Antibody Fv design against an HTH cro/C1-type domain-containing protein

The target is an HTH cro/C1-type domain-containing protein from Bacillota, or possibly one domain of it. The site combines a largely polar stretch of helices and loops near the N-terminus with an acidic loop and a hydrophobic helix face near the C-terminus.

Target sequence: MSTVDKIKDLCISKDITPTELERILGFGKGVIRNWDKVSPTSDKLKRVADYFNVTTDYLLGRSDQSKIVYDEELTEDEKTAVKAFLDTFRKMKKSK

Starting Fv: VH: QVQLVQSGAELKKPGSSVKVSCKASGYTSSVRVINWVKQAPGQGLEWIGRIFLKNGYTHYNQDFKDKATLTVDKSTNTAYMELSSLRSEDTAVYYCARQFLRSLFDWGQGTLVTVSS VL: DIQMTQSPSTLSASVGDRVTITCKASENIDIFLSWYQQKPGKAPKLLIYGAIILQTGVPSRFSGSGSGTDFTLTISSLQPDDFATYYCGQMDNYLVTFGQGTKVEVK

The two are predicted to dock like this:
Amino acid sequence: MSTVDKIKDLCISKDITPTELERILGFGKGVIRNWDKVSPTSDKLKRVADYFNVTTDYLLGRSDQSKIVYDEELTEDEKTAVKAFLDTFRKMKKSK
Amino acid sequence: QVQLVQSGAELKKPGSSVKVSCKASGYTSSVRVINWVKQAPGQGLEWIGRIFLKNGYTHYNQDFKDKATLTVDKSTNTAYMELSSLRSEDTAVYYCARQFLRSLFDWGQGTLVTVSS
Amino acid sequence: DIQMTQSPSTLSASVGDRVTITCKASENIDIFLSWYQQKPGKAPKLLIYGAIILQTGVPSRFSGSGSGTDFTLTISSLQPDDFATYYCGQMDNYLVTFGQGTKVEVK
């Protein structure tokens, strides 16, 4: 998965969109999605990593280890739905 | 296990306003975003906007930016939609729905707003 | 804005038929498509989210397929309870857009 795909994956786990993440972090609209074409600055990448409590190495594909922590307020059924959604998204990206 | 209950039907004159409520009940700790959807008689679904219950932040469909105002009362888990300057084309059933996983998981029963002279 | 084109607009079918409804997005929306069922006088009901994931309590005769721009809802063997209008809806990022709907009616 690309850096943008990893961020989309993390967004799914938090039930937010990339546009919502851009707003939360004070980025311009479309900035994160453009990272398929234009490399992020180290400051912006670090701020994304800090928001999700992951390493920049994970976002850059230099590490495979990441713990995705679900929102504590989700029910068990909702956590199951998040897992199913993540599995579906990852499978779709893998088949490309 | 989450229920959204909307306020009752409204009969309004052109030029007036209406405020529709949407109260979340049941297991509400995971109810974070409420969307509003319009369905005119015999028509499909049209997204109005959404509101984040925690901080009142809103997103609007451009077509509804000057028509609809979304607000929230956090203490009662109640979202509101106010429609201003009502016209006959505002006659519709209005739904609230809980957003989860980029989908609308739970829907209110709908509120019919009729604008008639 | 992402346009959602649903086909057919109306479909006549009999109990036991295999029913297929298609939805096409004007641009790539990955898996961020849902299917809703609506009966007259009632609110829409979520059937499928994430293009393929069946909501709790929805009968297994319903299935979703596709990703990217082309999506399909299939009812493997139509039941009397399935005569309704079906909508696809996308929520890829900011905006929400729906297909125009497909009415499944008695043949």

Binder residues carry H: for the heavy chain or L: for the light chain, and target residues have no prefix. Numbering is sequential along each chain and follows no antibody scheme. All structures and outcomes here are computed predictions, judged at the binding interface, and none is measured.

1. H:His59 to Tyr changes a residue resting on Glu20, and L:Ile31 to Met changes one lying against Phe85, Thr88, Phe89 and Met92. The variant ranks about level with the start, which is kept. The tyrosine also reaches Arg23, and the methionine covers the same helix face, suggesting that another hydrophobic chain fits there. Neighbouring L:Asp30 loses Lys8, Phe89 and Met92.

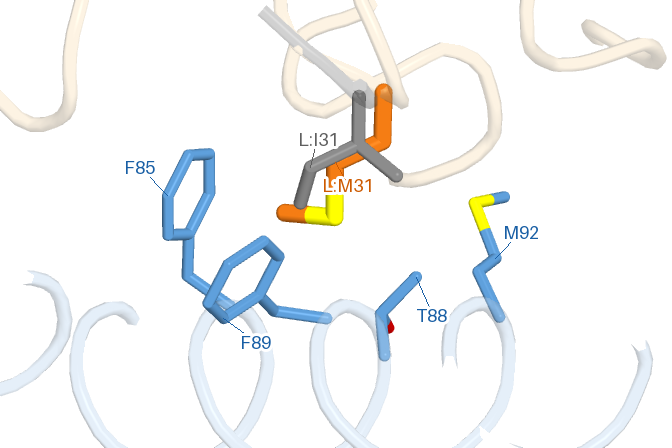
L:Ile31 to Met beside Phe85, Thr88, Phe89 and Met92, with the old side chain gray, the new one orange and target residues blue. Here and below, any dashes link polar atoms that lie close in one sampled model; only those that persist from model to model count as bonds in the text.

2. L:Ile31 to Phe, on that same face, accompanies L:Gly50 to Leu, where the glycine just grazes Phe85 and Thr88. Predicted binding is far worse, and both mutations are dropped. No reliable pose emerges. Added bulk may crowd the helix, though neither change can be blamed alone.

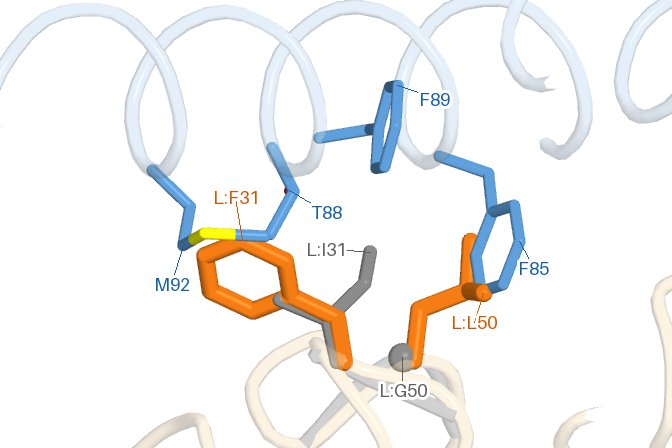
L:Ile31 to Phe and L:Gly50 to Leu, overlaid on the earlier pose near Phe85, Thr88, Phe89 and Met92.

3. L:Ile53 to Val shortens a side chain touching Ala84 and Phe85, while L:Tyr94 to Glu replaces a ring on Thr19. The ranking hardly moves, so the start stays. The valine loses Phe85, and the glutamate keeps Thr19 and adds a salt bridge to Lys29. Loss and gain may cancel.

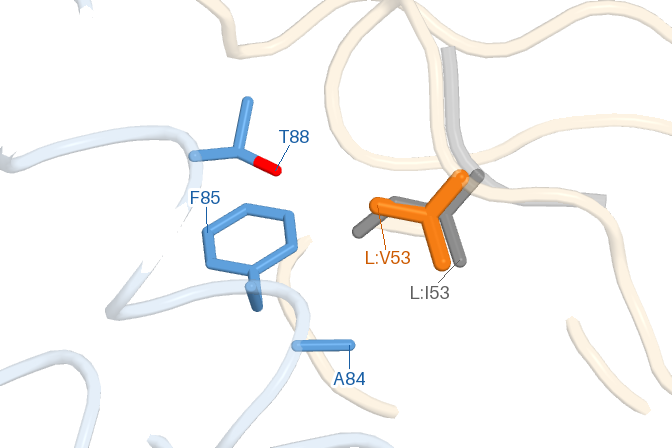
L:Ile53 to Val beside Ala84, Phe85 and Thr88.

4. H:Tyr57 to Trp and L:Tyr94 to Leu replace rings on Arg23 and Thr19, respectively. Predicted binding is about the same, and neither is kept. Both contacts persist, with the tryptophan adding Ile24 and the leucine Glu20. L:Asp30 loses its salt bridges to Lys8 and Lys93, perhaps offsetting the extra packing.

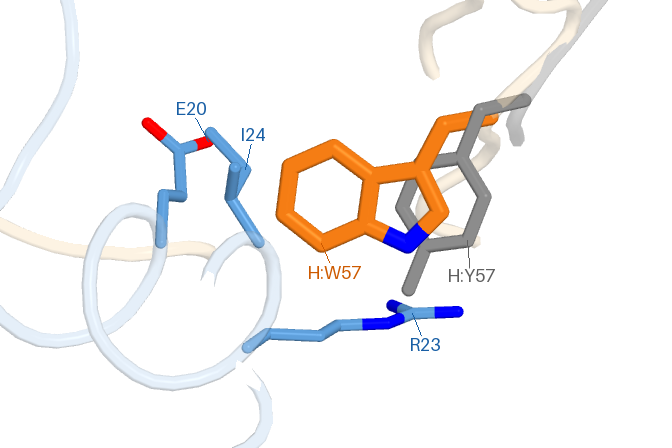
H:Tyr57 to Trp beside Glu20, Arg23 and Ile24.

5. H:Arg102 to Gly removes a side chain that lies against Thr17 and hydrogen-bonds to the Ile16 backbone. L:Ile31 to Val trims the residue on the Phe85 to Met92 patch. The pair ranks lower and is discarded. The modelled pose is uncertain, but glycine may loosen the heavy chain's third binding loop, CDR-H3, and give up the Thr17 packing.

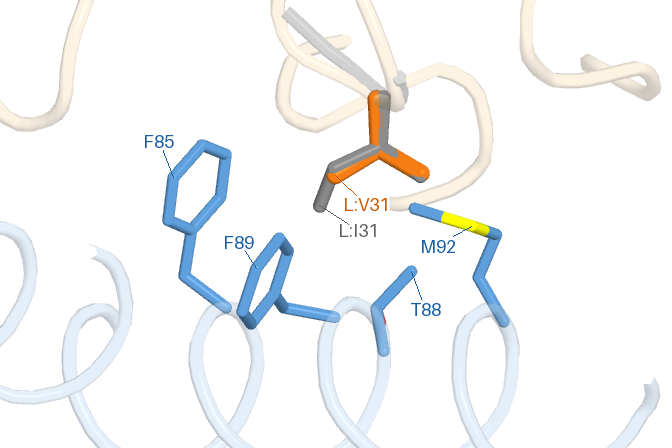
L:Ile31 to Val, overlaid on the earlier pose near Phe85, Thr88, Phe89 and Met92.

6. H:Leu101 to Val comes with L:Asn93 to Arg. The leucine nestles against Ala81, Val82 and Phe85 while its backbone bonds to Asp15, and the asparagine hydrogen-bonds to Thr17 and Thr19. This variant ranks far lower and is rejected. It cannot be placed with confidence. Valine may fall short of the hydrophobic surface, or arginine may be repelled by nearby Arg33.

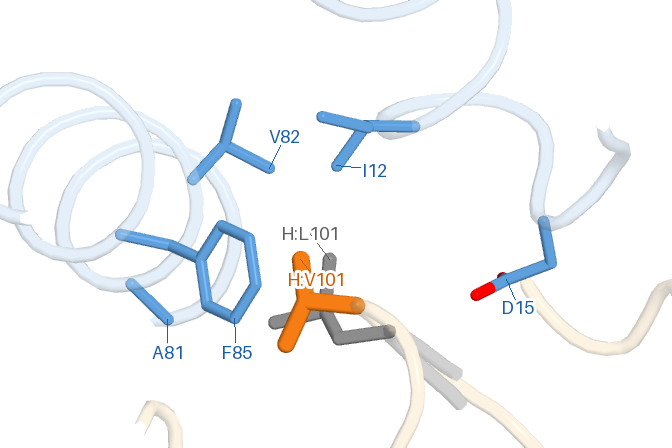
H:Leu101 to Val among Ile12, Asp15, Ala81, Val82 and Phe85.

7. H:Ser30 to Thr alters a hydrogen-bond partner of Glu78, and L:Ile31 to Val returns on the hydrophobic patch. The result is roughly a tie, leaving the start in place. The threonine only brushes Glu73 and Glu78, and the valine keeps Thr88, Phe89 and Met92 but loses Phe85. Since valine is tolerated here, H:Gly102 is the likelier cause of the drop in round 5.

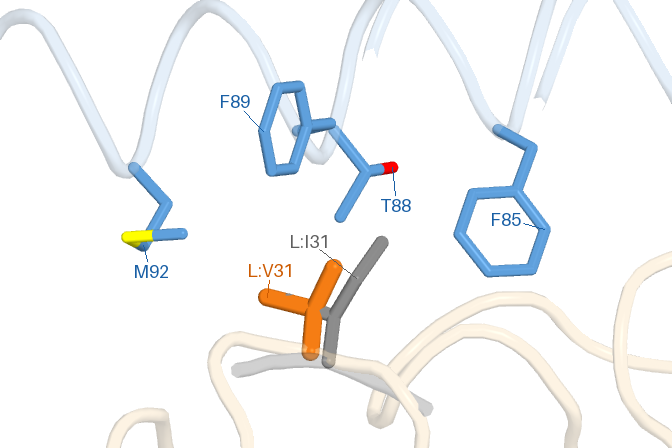
L:Ile31 to Val beside Phe85, Thr88, Phe89 and Met92.

8. H:Arg32 to Asn replaces a residue salt-bridged to Asp15 and Asp71, and H:Phe52 to Asn replaces a ring against Glu20. Predicted binding is essentially unchanged, and neither is adopted. Neither asparagine holds a lasting contact, while H:Tyr27 and H:Ser29 gain packing around Glu73. That may compensate, or the original contacts may contribute little, as is common for exposed salt bridges.

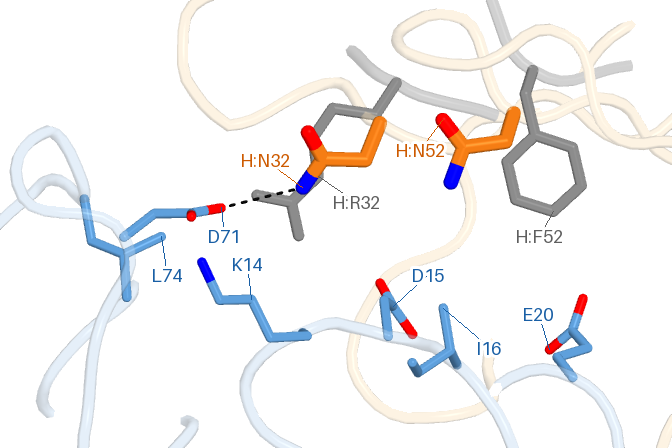
H:Arg32 to Asn and H:Phe52 to Asn near Asp15, Glu20 and Asp71.

9. H:Phe100 to Lys changes a ring against Asp15, Glu78 and Val82. L:Asp30 to Met changes a residue that pairs with Lys8 and Lys93 and touches Phe89 and Met92. The design is predicted to bind far worse and is set aside. With no dependable pose, the cause could be lost aromatic packing, lost charge pairing or both.

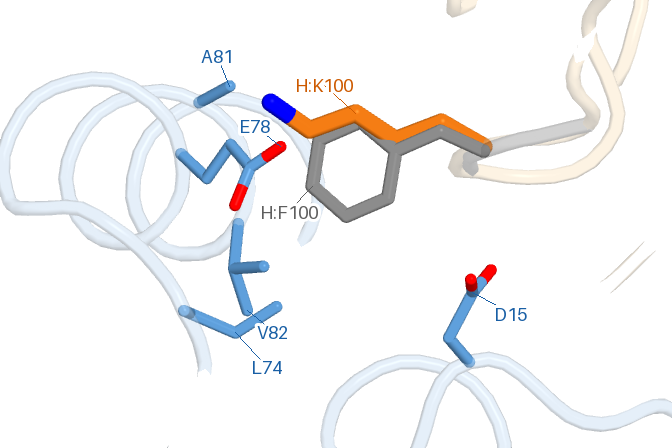
H:Phe100 to Lys, overlaid on the earlier pose near Asp15, Glu78 and Val82.

10. L:Phe32 to Val shrinks a residue spanning Ile12, Phe85 and Phe89, and L:Gly50 to Leu again enlarges one skimming Phe85 and Thr88. The variant ranks far lower and is not kept. Its placement is unresolved. Both designs with L:Leu50 fall steeply, suggesting little room there, although losing a ring that links the two parts of the site could also matter.

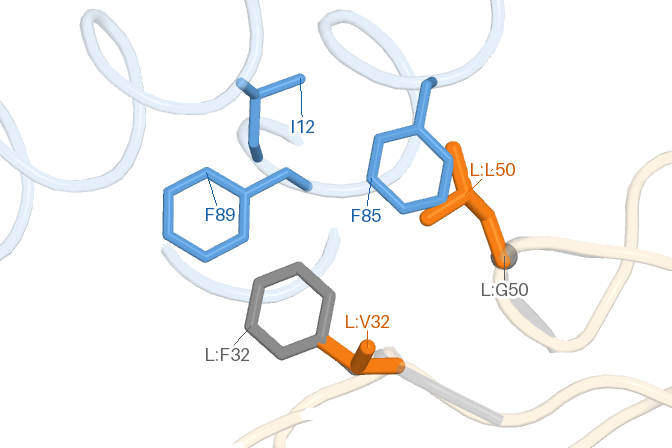
L:Phe32 to Val and L:Gly50 to Leu, overlaid on the earlier pose near Ile12, Phe85 and Phe89.

11. H:Phe52 to Tyr adds a hydroxyl to the ring on Glu20, and H:Leu101 to Gly removes the side chain against Ala81, Val82 and Phe85. Predicted binding is far worse, so the start remains the best design so far. No trustworthy pose results. Together with round 6, this points to the leucine as a hydrophobic anchor, though neither round isolates it.

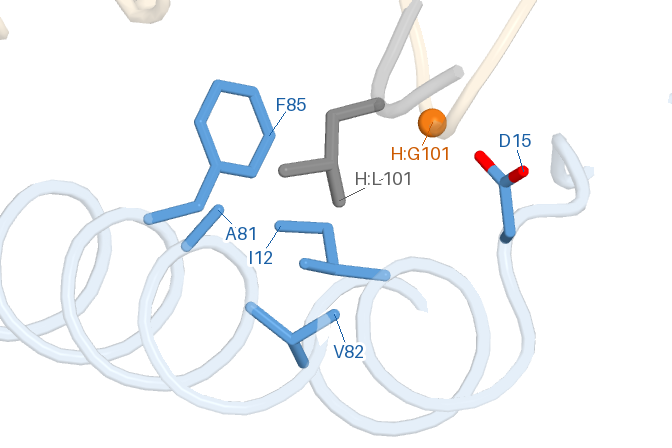
H:Leu101 to Gly, overlaid on the earlier pose near Asp15, Ala81, Val82 and Phe85.

12. L:Asp30 to Asn neutralises the partner of Lys8 and Lys93, and L:Ile31 to Phe puts a ring on the Phe85 to Met92 patch. The pair ranks lower and is dropped. The phenylalanine keeps the patch, but the asparagine has no stable contact, L:Phe32 loses Ile12 and L:Asn93 loses its hydrogen bonds to Thr19. Round 4 loses the same salt bridges without a net cost, so the wider light-chain disturbance may matter more.

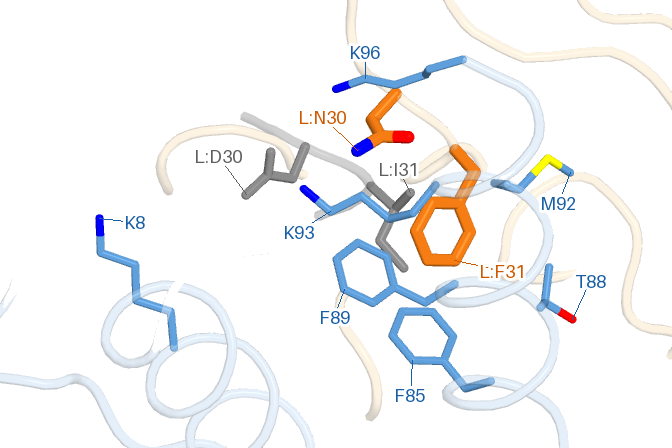
L:Asp30 to Asn and L:Ile31 to Phe near Lys8, Phe85, Phe89, Met92 and Lys93.

13. H:Asn55 to Asp puts a charge at a position with no consistent target contact, and L:Ile53 to Leu reshapes a side chain on Ala84 and Phe85. The variant ranks higher and becomes the best design so far, carrying both forward. The aspartate forms a salt bridge with Arg23, the leucine keeps both contacts, and H:Arg32 gains a bridge to Glu20. Better charge pairing is a plausible reason, though the leucine's share cannot be separated.

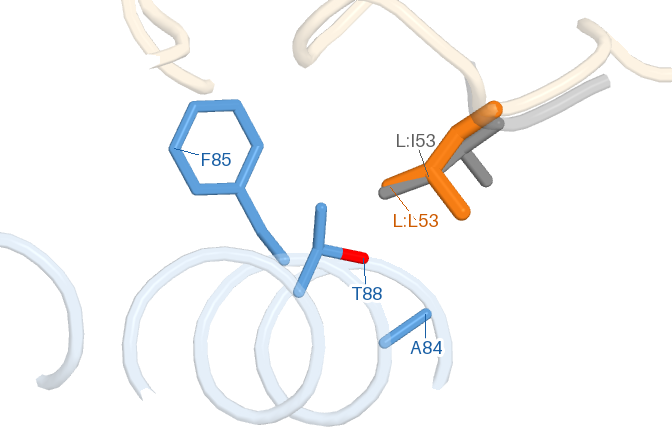
L:Ile53 to Leu beside Ala84, Phe85 and Thr88.

14. L:Asn28 to Glu changes a residue that scarcely reaches Lys96, and L:Tyr49 to Arg replaces a framework ring on Ala81 and Phe85. The design is predicted to bind worse than that of round 13 and is discarded. The glutamate pairs with Lys96, but the arginine merely grazes Ala81, and H:Arg32 trades Glu20 for Asp71. A peripheral salt bridge probably cannot repay the lost aromatic packing.

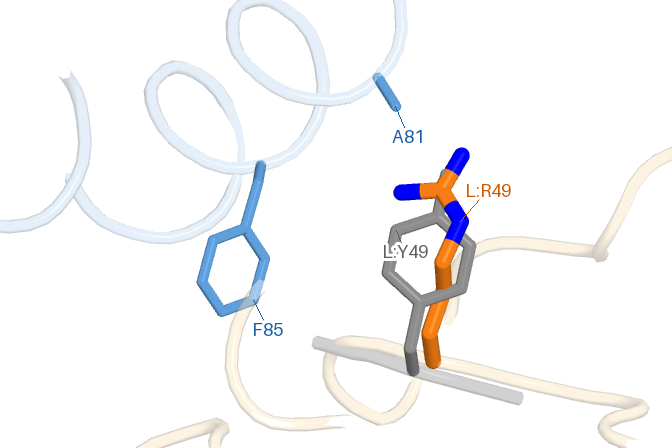
L:Tyr49 to Arg beside Ala81 and Phe85.

15. H:Tyr57 to Arg replaces the ring on Arg23, and L:Asn93 to Thr replaces a hydrogen-bond partner of Thr19. The variant ranks lower, and neither is retained. The new arginine leaves Arg23 for Ile24, the threonine finds no steady partner, and H:Arg32 shifts from Asp15 and Glu20 to Asp71. Charge repulsion near Arg23 and hydrogen bonds lost without replacement may both contribute.

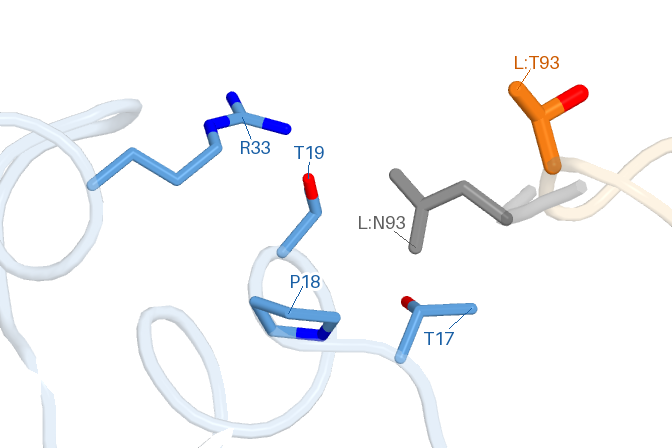
L:Asn93 to Thr beside Thr17, Pro18, Thr19 and Arg33.

16. H:Arg102 to Gln changes the residue touching Thr17 and the Ile16 backbone, and L:Asn93 to Glu changes the one bonded to Thr19. This design is predicted to bind better, and both mutations join the best design so far. The glutamine keeps Thr17 without the backbone bond, while the glutamate leaves Thr19 to lie against Arg33 in a salt bridge. Removing a positive charge and adding a negative one may both suit the area around Arg33.

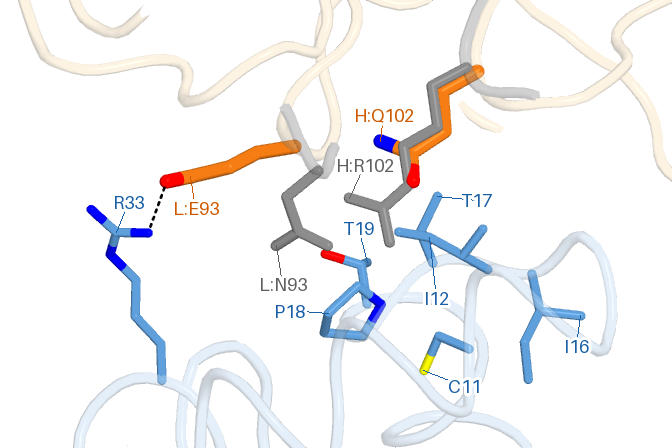
L:Asn93 to Glu and H:Arg102 to Gln near Ile16, Thr17, Thr19 and Arg33.

17. H:Phe52 to Tyr and H:Tyr57 to Lys alter the rings on Glu20 and Arg23, respectively. The pair ranks lower than the round 16 design and is dropped. Both new residues keep those partners, so the contacts do not readily explain the result. As in round 15, a positive charge beside Arg23 may be unfavourable.

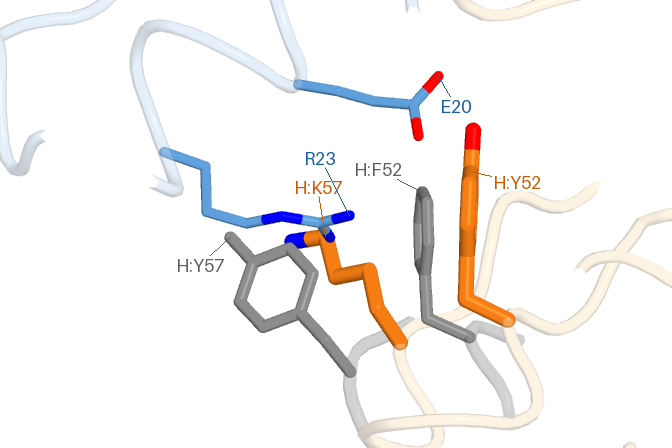
H:Phe52 to Tyr and H:Tyr57 to Lys beside Glu20 and Arg23.

The best design overall comes from round 16 and carries H:Asn55 to Asp, H:Arg102 to Gln, L:Ile53 to Leu and L:Asn93 to Glu. It ranks far higher than the start, and its interface is predicted with moderate confidence.

Final Fv: VH: QVQLVQSGAELKKPGSSVKVSCKASGYTSSVRVINWVKQAPGQGLEWIGRIFLKDGYTHYNQDFKDKATLTVDKSTNTAYMELSSLRSEDTAVYYCARQFLQSLFDWGQGTLVTVSS VL: DIQMTQSPSTLSASVGDRVTITCKASENIDIFLSWYQQKPGKAPKLLIYGAILLQTGVPSRFSGSGSGTDFTLTISSLQPDDFATYYCGQMDEYLVTFGQGTKVEVK

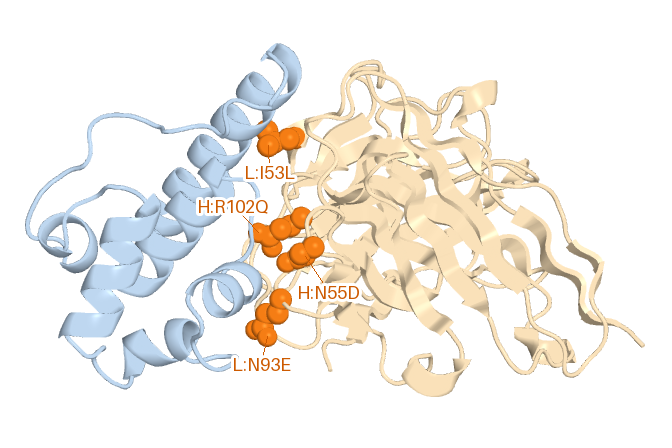
The final complex, with the target pale blue, the binder pale orange and side chains that differ from the start as orange spheres.

Against this target, the predictions favour hydrophobic cover of the helix face from Ala81 to Met92, supplied by H:Phe100, H:Leu101, L:Phe32 and L:Tyr49, with a small residue at L:50. Nearby, L:31 accepts Ile, Met or Val, and L:53 accepts Ile, Val or Leu. Around that core they favour acidic side chains facing the target's basic ones: H:Asp55 at Arg23, L:Glu93 at Arg33 and, less clearly, L:Asp30 at Lys8 and Lys93. They also favour an aromatic ring at H:57 and a side chain at H:102, such as glutamine, that reaches Thr17.

The changes they argue against are shrinking H:Leu101 or L:Phe32, adding bulk at L:50 or a ring at L:31, placing glycine at H:102, and putting positive charge at H:57, H:100, L:49 or L:93. Every round changes two residues, so each of these single-position preferences remains an inference.